# Reading the interface of a minibinder for acylneuraminate cytidylyltransferase

The target is acylneuraminate cytidylyltransferase: MSRLKTKNIVVIIQARMGSTRLYGKVMMEIMGKPMLWHIVTRLSRSKLINKIVIATSVDRKDDIIADFCEKQGINFYRGSEKDVLDRYYQAVKLYNADVAVRITGDCPLIDYKITDKAISCYLKNIKHFSGASNVIERTYPRGFDTEVISREALEQVWKKAKKNYQREHVTSYIYEHPDLFNMYSVKNNKDLSYLRWTVDKKADLRLVREIYKKLFQKKNIFLMKDILKIVEKEPVLMEINKNIKQKELLTS

The starting minibinder is: MEEERRRLRRIIRQSGRVLRFLANDPDRFTRESDATPEERERFRRRMMAKNLRAHLKAVRRLRALD

Predicted structure:
Amino acid sequence: MSRLKTKNIVVIIQARMGSTRLYGKVMMEIMGKPMLWHIVTRLSRSKLINKIVIATSVDRKDDIIADFCEKQGINFYRGSEKDVLDRYYQAVKLYNADVAVRITGDCPLIDYKITDKAISCYLKNIKHFSGASNVIERTYPRGFDTEVISREALEQVWKKAKKNYQREHVTSYIYEHPDLFNMYSVKNNKDLSYLRWTVDKKADLRLVREIYKKLFQKKNIFLMKDILKIVEKEPVLMEINKNIKQKELLTS
Amino acid sequence: MEEERRRLRRIIRQSGRVLRFLANDPDRFTRESDATPEERERFRRRMMAKNLRAHLKAVRRLRALD
Repeated sequence: MSRLKTKNIVVIIQARMGSTRLYGKVMMEIMGKPMLWHIVTRLSRSKLINKIVIATSVDRKDDIIADFCEKQGINFYRGSEKDVLDRYYQAVKLYNADVAVRITGDCPLIDYKITDKAISCYLKNIKHFSGASNVIERTYPRGFDTEVISREALEQVWKKAKKNYQREHVTSYIYEHPDLFNMYSVKNNKDLSYLRWTVDKKADLRLVREIYKKLFQKKNIFLMKDILKIVEKEPVLMEINKNIKQKELLTS
Repeated sequence: MEEERRRLRRIIRQSGRVLRFLANDPDRFTRESDATPEERERFRRRMMAKNLRAHLKAVRRLRALD
């Protein structure tokens, strides 16, 4: 009998108050809840994810994130402000992850079924790949970025990545070394990568708040397909964060 | 030999994807960083160079196999 070994799949969300474009964005509210709350809540609907962990820093600026996690009962780890790779790896060790799923704290529209697809693609191909990624060949809207990494691959990265930028950006070493790491490319059937649903600027947050106004319900999680439906009915929504240069010509 | 061909083809595919990734989203790894524009460009060029080197090496080795 082939025994199915259950992998311990841990989502690790990097989150800090520091942001050069929008300070404290992960704690800014959407429909009365912090952005980070929405990310965790949306991913918690997955039946494949075993734990969700916030990886934040020990810097006093980030006490607000740690306090939030404590109040909400959200797992977290506090580590180096700059060595983000170490934060991820220590979280992997602390929570005994077999598989780490990297999510950034700027994706309040994250769709757990798209995250589950990346996890499933990796698990089905585990013998041949170090992980799976939907950002190598972008076909999803910006805001669904999911990087699935085996514990073994992340450990190798943690040991070998010596440059500061490799430590800060977590997965840069993986993509710099295709001879060492093979990533399954997870794609959507249509190329929707022209859509920008991450939050880096105030205009991005305005767009996300408008989407939430139309779709947010306490008992149901809306998905990418639901967002696409309202975009089809009201295409001007995408103009909110499309471009400041092009829209500045219209404000005469 | 078949395993080596498969490995080399995977390297070629992966490196090609990363090169396109950097062309389409050059700021992905530095978006949340205090890096200067010069540092971002240096980071991008370094990643491109490593992937191009791995790509060309794998192509040469694959061609050397029958």

All structures here are computed rather than measured, as is every gain, loss or tie in binding.

## 1. Arg20His and Ser33Tyr

The predicted binding outlook for Arg20His with Ser33Tyr is neutral. On the binder's first helix, Arg20 forms a salt bridge with target Glu137, whereas histidine finds no steady partner. In the binder's loop, Ser33 trades a hydrogen bond to target Glu168 for tyrosine packing against Tyr165 and Glu168. The changes may cancel, or neither may matter much. The starting design remains the parent.

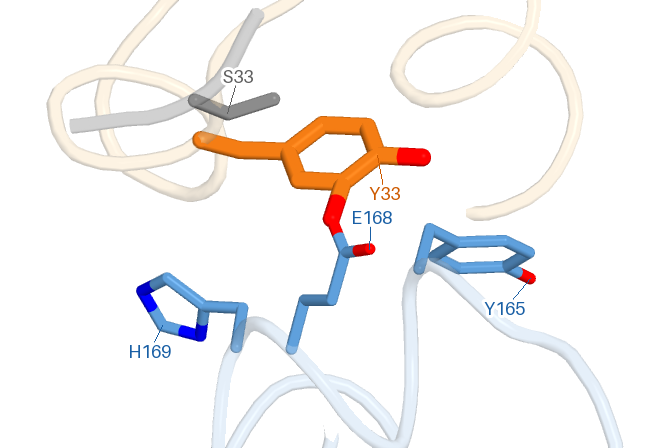
Ser33Tyr, with the old side chain in gray, the new one in orange, and target Tyr165, Glu168 and His169 in blue. In every panel, a dashed line is a polar contact in that particular model; a bond that most other predictions lack is treated as absent in the text.

## 2. Phe29Tyr and Phe43Trp

The mutant carrying Phe29Tyr and Phe43Trp is computed to bind more tightly than the parent. Loop residue 29 still lies against target Tyr175 but gives up its packing and backbone hydrogen bond with His169. On the second helix, residue 43 keeps target Tyr165 and loses Ser172, while binder Arg28 now leans on target Arg138.

The broader tryptophan ring may cover Tyr165 better, but the contacts offer no clear explanation, and neither substitution can be credited alone. Both are carried forward.

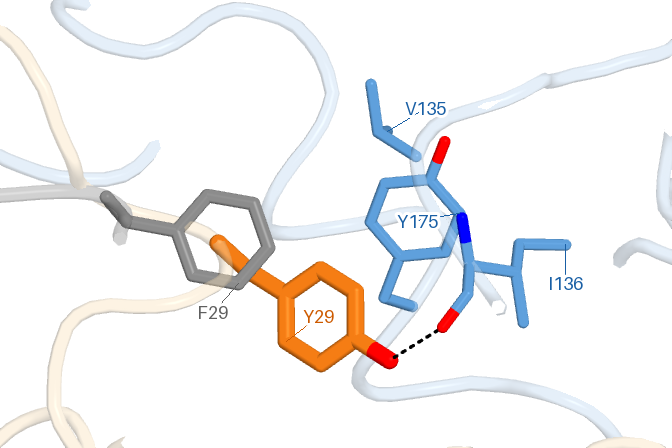
Phe29Tyr near target Val135, Ile136 and Tyr175, with the old binder laid onto the new pose.

## 3. Met47Arg and Ala54Met

The binder with Met47Arg and Ala54Met is expected to bind far less avidly than the parent. On the parent's second helix, Met47 rests against target Ser172, Tyr175 and Glu176, and Ala54 against Pro178. The mutant cannot be placed reliably, so its contacts are unknown. Burying a charge at 47 or crowding the proline from 54 could each be responsible.

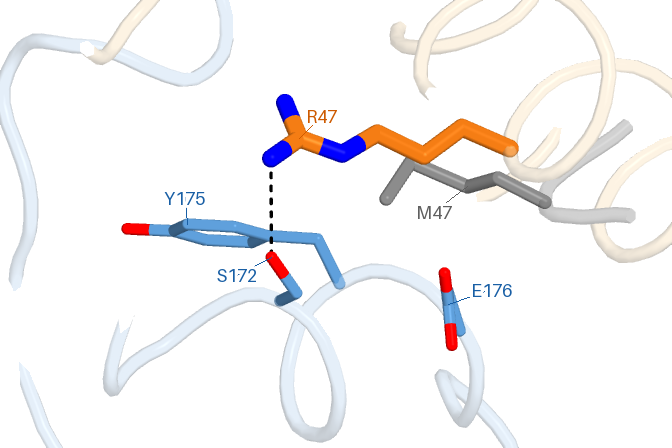
Met47Arg beside target Ser172, Tyr175 and Glu176.

## 4. Gln14Ser and Phe21Val

With Gln14Ser and Phe21Val installed, the design is predicted to be an inferior binder. Both shorten side chains on the first helix. Gln14 packs against target Pro178 and Asn182 and hydrogen-bonds to the backbone of Phe181 and Met183, while serine only grazes Pro178. Phe21 contacts target Glu137, while valine just brushes Ile136. Binder Arg46 also loses its hydrogen bond to target Tyr165. Lost reach is the probable cause, at either position or both.

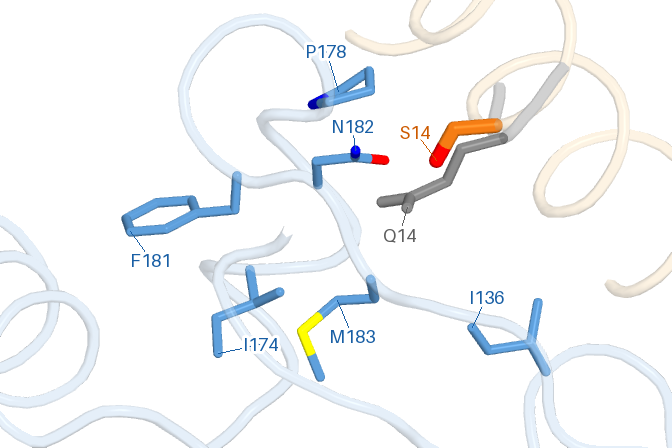
Gln14Ser near target Pro178, Phe181, Asn182 and Met183.

## 5. Arg28Tyr

For Arg28Tyr, the computed binding outlook is positive. In the parent, this loop arginine presses against target Arg138, bringing like charges together. Tyrosine instead hydrogen-bonds to target Arg102 and packs against Val135, so it plausibly replaces a repulsion with useful contacts.

The surroundings adjust too. Binder Gln14 picks up target Tyr175, binder Tyr29 picks up Ser172, and binder Arg40 no longer sits near target Arg21. Loop residues Thr30 and Asp34 let go of target His169 and Thr20, respectively. This mutant becomes the parent.

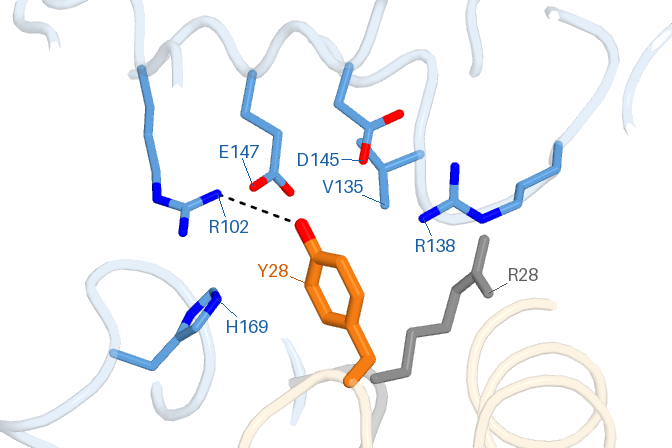
Arg28Tyr among target Arg102, Val135 and Arg138, with the old binder laid onto the new pose.

## 6. Val18Ile and Asn51His

Val18Ile with Asn51His comes out far looser than the parent in the prediction. Val18, on the first helix, nestles against target Ile136 and Tyr175. Asn51, on the second, hydrogen-bonds to the backbone of Tyr175 and touches Pro178. No trustworthy pose emerges for the mutant. Both substitutions add bulk around the same target tyrosine, but their effects cannot be separated here.

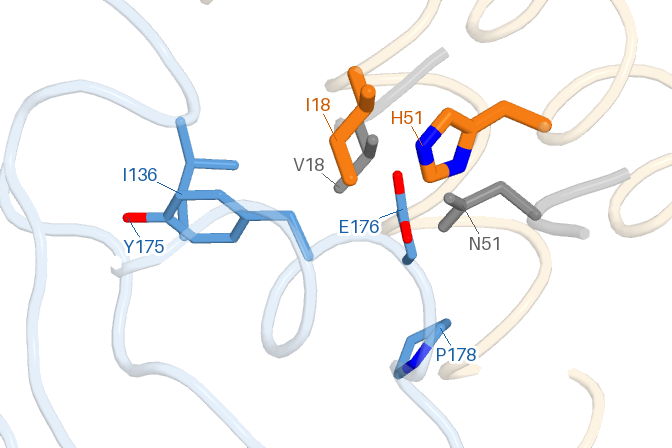
Asn51His and Val18Ile around target Ile136, Tyr175, Glu176 and Pro178.

## 7. Asn51Ser

The Asn51Ser mutant is expected to bind less avidly than the parent. Asparagine's hydrogen bond to the backbone of target Tyr175 and its packing against Pro178 give way to glancing contact with Tyr175 and Glu176. Serine seems too short to span the gap. Binder Gln14, Ser15 and Arg46 also lose contacts, and a new backbone hydrogen bond between binder Glu32 and target Arg16 evidently does not compensate.

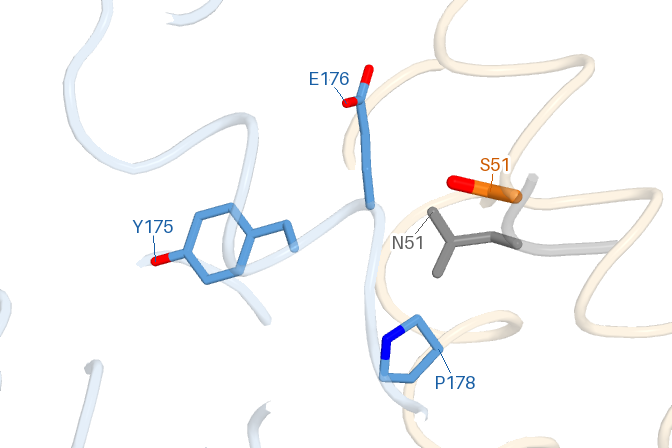
Asn51Ser beside target Tyr175, Glu176 and Pro178.

## 8. Ser15Tyr

With Ser15Tyr in place, the binder is predicted to be markedly inferior. Both side chains pack against target Pro178 from the first helix, but with tyrosine the pose shifts. Binder Gln14 loses its hydrogen bonds to the backbone of target Phe181 and Met183 and bonds to Asn182 instead. The ring probably pries the helix out of position, at a cost that new contacts from binder Tyr28 and Met47 cannot repay.

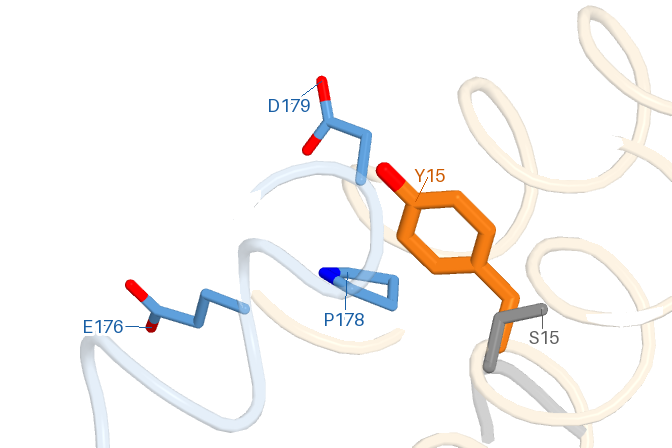
Ser15Tyr near target Glu176, Pro178 and Asp179.

## 9. Asn51Gln

The modelled binding outlook for Asn51Gln is strongly negative. Glutamine keeps the amide with which Asn51 engages the backbone of target Tyr175 and adds only a methylene, yet no reliable complex results. Since the shorter serine also does poorly, this position appears to need its amide at just the distance asparagine provides.

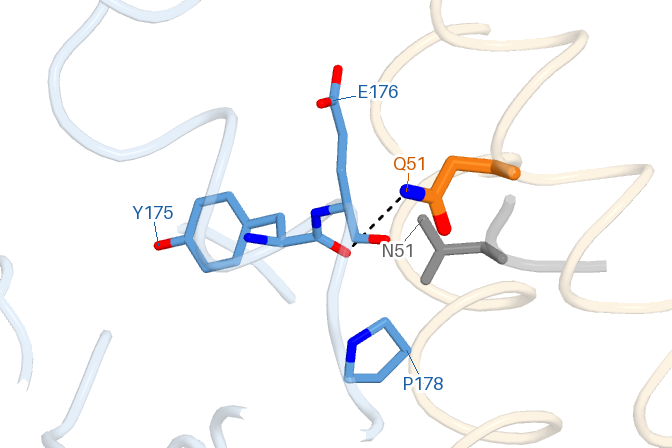
Asn51Gln beside target Tyr175, Glu176 and Pro178.

## 10. Val18Tyr

Val18Tyr is computed to bind on par with the parent. Tyrosine retains valine's contacts with target Ile136 and Tyr175, extends to Pro178 and Met183, and hydrogen-bonds to the backbone of Phe181 and Met183. The pose shifts, however, and binder Gln14 gives up its own bond to Phe181 while gaining one to Asn182. The tyrosine may partly take over existing interactions, with little net gain. Valine stays.

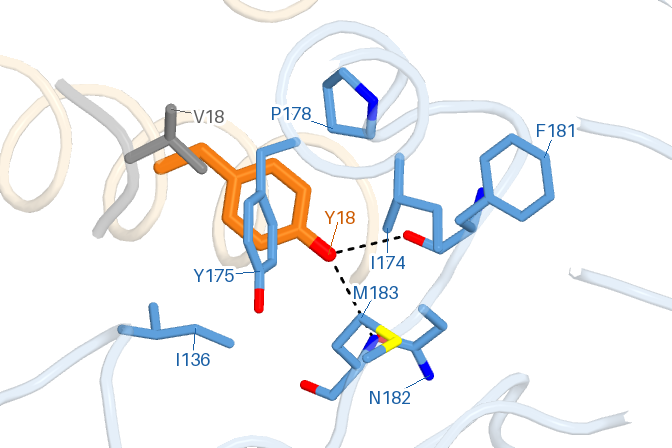
Val18Tyr among target Ile136, Tyr175, Pro178, Phe181 and Met183.

## 11. Arg17Lys

The binder with Arg17Lys is expected to bind about as avidly as the parent. On the first helix, lysine preserves arginine's packing against target Ile136 and Glu137 and its salt bridge to Glu137. It adds hydrogen bonds to target Ser185 and the Met183 backbone, while binder Gln14 and Arg46 lose theirs to target Phe181 and Tyr165. This looks like an even exchange, and it is not kept.

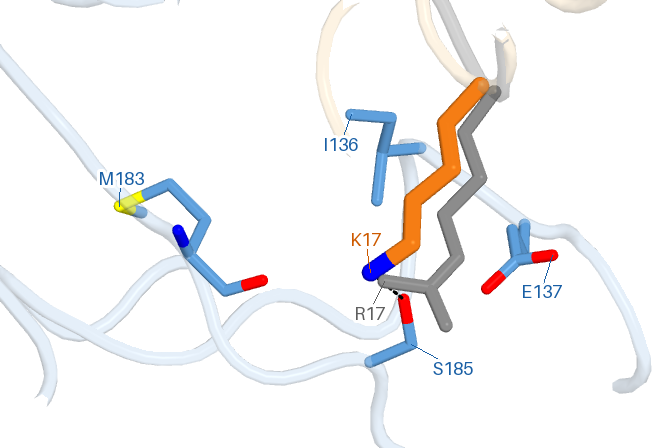
Arg17Lys against target Ile136, Glu137, Met183 and Ser185.

## 12. Tyr29Arg and Trp43Glu

With Tyr29Arg and Trp43Glu installed, the prediction is a much poorer binder. In the parent, Tyr29 lies against target His169, Ser172 and Tyr175, and Trp43 against Tyr165. The mutant has no dependable pose. Replacing both rings with charged groups probably sacrifices packing on this helical part of the target and makes water harder to shed, though either substitution could dominate.

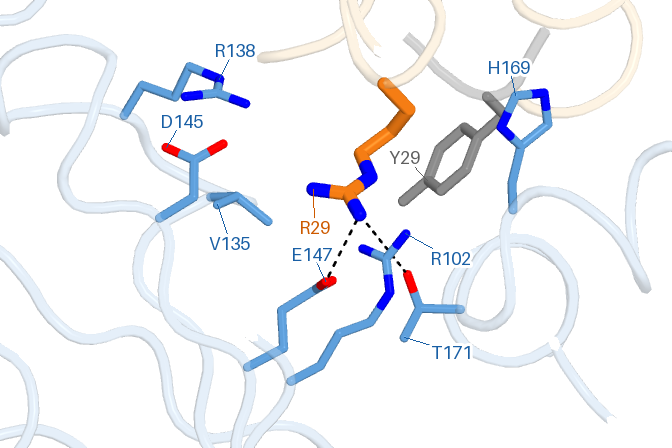
Tyr29Arg near target Arg102, Val135, Arg138 and His169.

## 13. Arg17Leu

Arg17Leu has a neutral predicted outlook for binding. Leucine still packs against target Ile136 and Glu137, but loses the salt bridge and the contact with Ser185. Arginine, lysine and leucine all fare alike, which suggests that the charge is dispensable here and that their shared aliphatic portion suffices. The parent keeps Arg17.

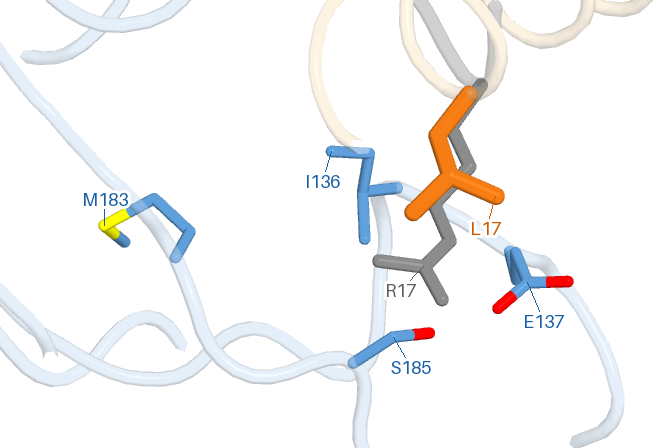
Arg17Leu against target Ile136, Glu137, Met183 and Ser185.

## 14. Gln14Val

Gln14Val is modelled as a looser binder than the parent. Glutamine reaches target Tyr175, Pro178, Asn182 and Met183 and hydrogen-bonds to the backbone of Phe181 and Met183. Valine retains only Pro178, and a new salt bridge from binder Arg31 to target Asp106 does not rescue it. As the Gln14Ser double mutant hinted, this stretch of target backbone seems to want a long, polar partner.

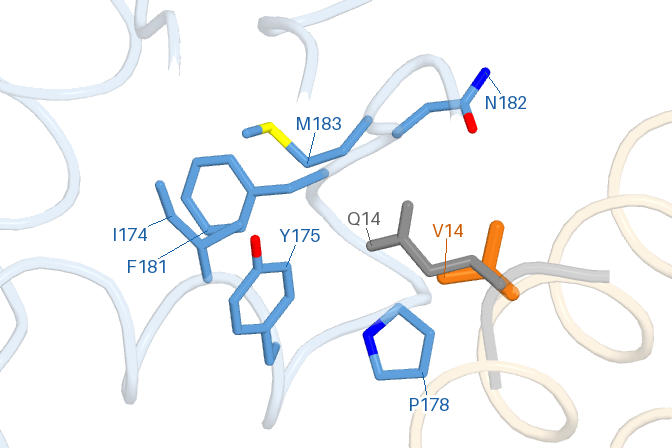
Gln14Val near target Tyr175, Pro178, Phe181, Asn182 and Met183.

## 15. Lys50Tyr

The Lys50Tyr mutant is expected to bind far less avidly than the parent. On the second helix, Lys50 lies along target Glu176 and hydrogen-bonds to His177, whereas tyrosine packs against both without that bond. Binder Tyr29 loses target His169 as Trp43 gains it, and binder Arg46 loses its hydrogen bond to target Tyr165. A rigid ring may disturb the local fit, but these modest changes do not fully explain so large a drop.

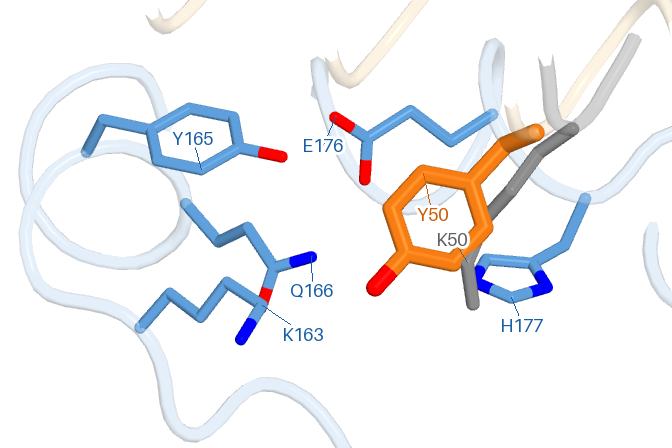
Lys50Tyr near target Tyr165, Glu176 and His177.

## 16. Arg31Ala

With Arg31Ala in place, the binder is predicted to be equivalent to the parent. This loop arginine sits near the like charge of target Arg142, while alanine merely skims Leu250. Removing the charge brings no evident benefit, perhaps because water already screens it or because alanine offers so little in its place. Arg31 stays.

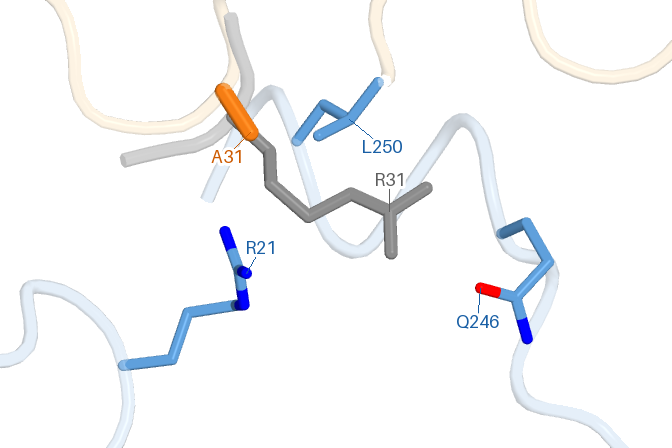
Arg31Ala with target Arg21, Gln246 and Leu250.

## 17. Lys50Leu

The computed binding outlook for Lys50Leu is neutral. Leucine keeps the packing against target Glu176 and gives up both the positive charge and the hydrogen bond to His177. Neither therefore seems essential, and tyrosine's poor showing more likely reflects its size or shape. The parent is unchanged.

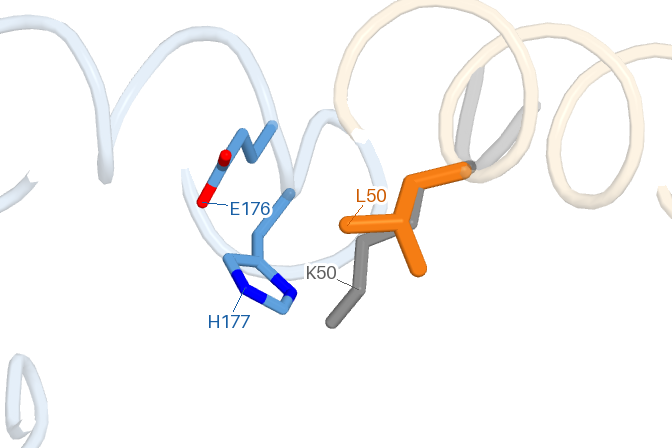
Lys50Leu beside target Glu176 and His177.

## 18. Phe21Met

Phe21Met is predicted to bind more tightly than the parent. From the first helix, phenylalanine lies against target Val135, Ile136 and Arg138, whereas methionine spans Ile136 and Tyr175. Its flexible chain may settle where a ring fits less well and valine falls short. Binder Arg20 also regains its salt bridge with target Glu137, although Gln14 loses target Tyr175 and its bond to the Phe181 backbone. The substitution is kept.

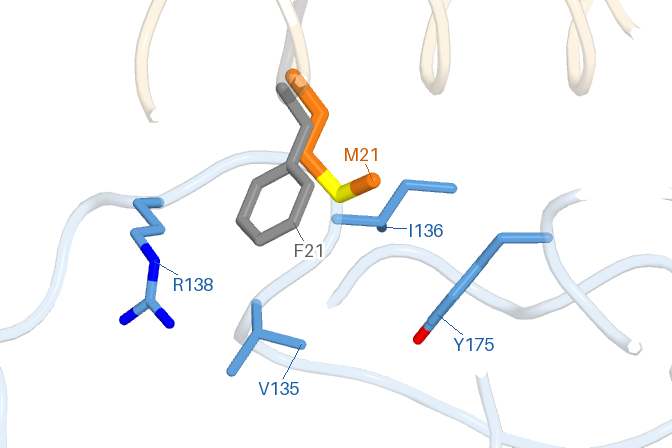
Phe21Met among target Val135, Ile136, Arg138 and Tyr175.

## The resulting design

The best design carries Phe21Met, Arg28Tyr, Phe29Tyr and Phe43Trp: MEEERRRLRRIIRQSGRVLRMLANDPDYYTRESDATPEERERWRRRMMAKNLRAHLKAVRRLRALD

It is predicted to bind far better than the starting design, and its interface is modelled with confidence.

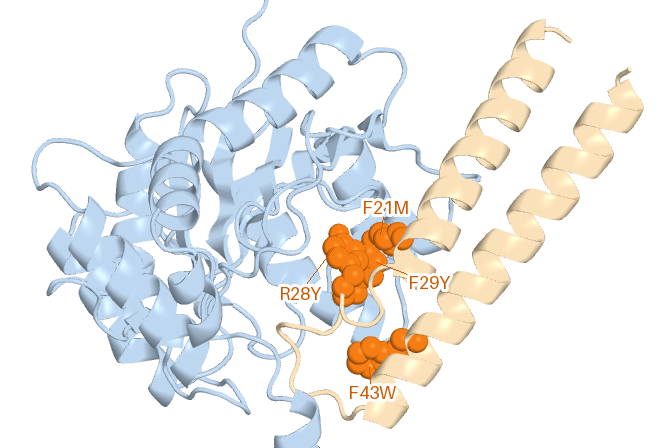
The final complex, with the target in pale blue, the binder in pale orange and the side chains that differ from the start as orange spheres.

## What this target wants

The predictions favor nonpolar packing around target Ile136, Tyr175 and Pro178, anchored by hydrogen bonds to the target's backbone. The anchors are binder Gln14, bonded to Met183, and Asn51, bonded to Tyr175. Both are best left alone, since even a similar side chain can miss the required geometry. Binder Val18, Met21 and Met47 supply the packing, while the small Ser15 and Ala54 sit against Pro178.

They also favor tyrosine over arginine at binder position 28, near the target's arginines. In the final model this ring lies on target Tyr175, so its earlier bond to Arg102 may matter less than its neutral, aromatic character. Binder Tyr29 and Trp43 are favored as a pair, with Trp43 covering target Tyr165.

Binder positions 17, 31 and 50 can each give up their positive charge, and the paired change at 20 and 33 is tolerated. The things to avoid are tyrosine at 15 or 50, a short side chain at 14, and a change of length at 51. On the weaker evidence of double mutants, the predictions also disfavor charges at 29 and 43, and arginine at 47 combined with extra bulk at 54.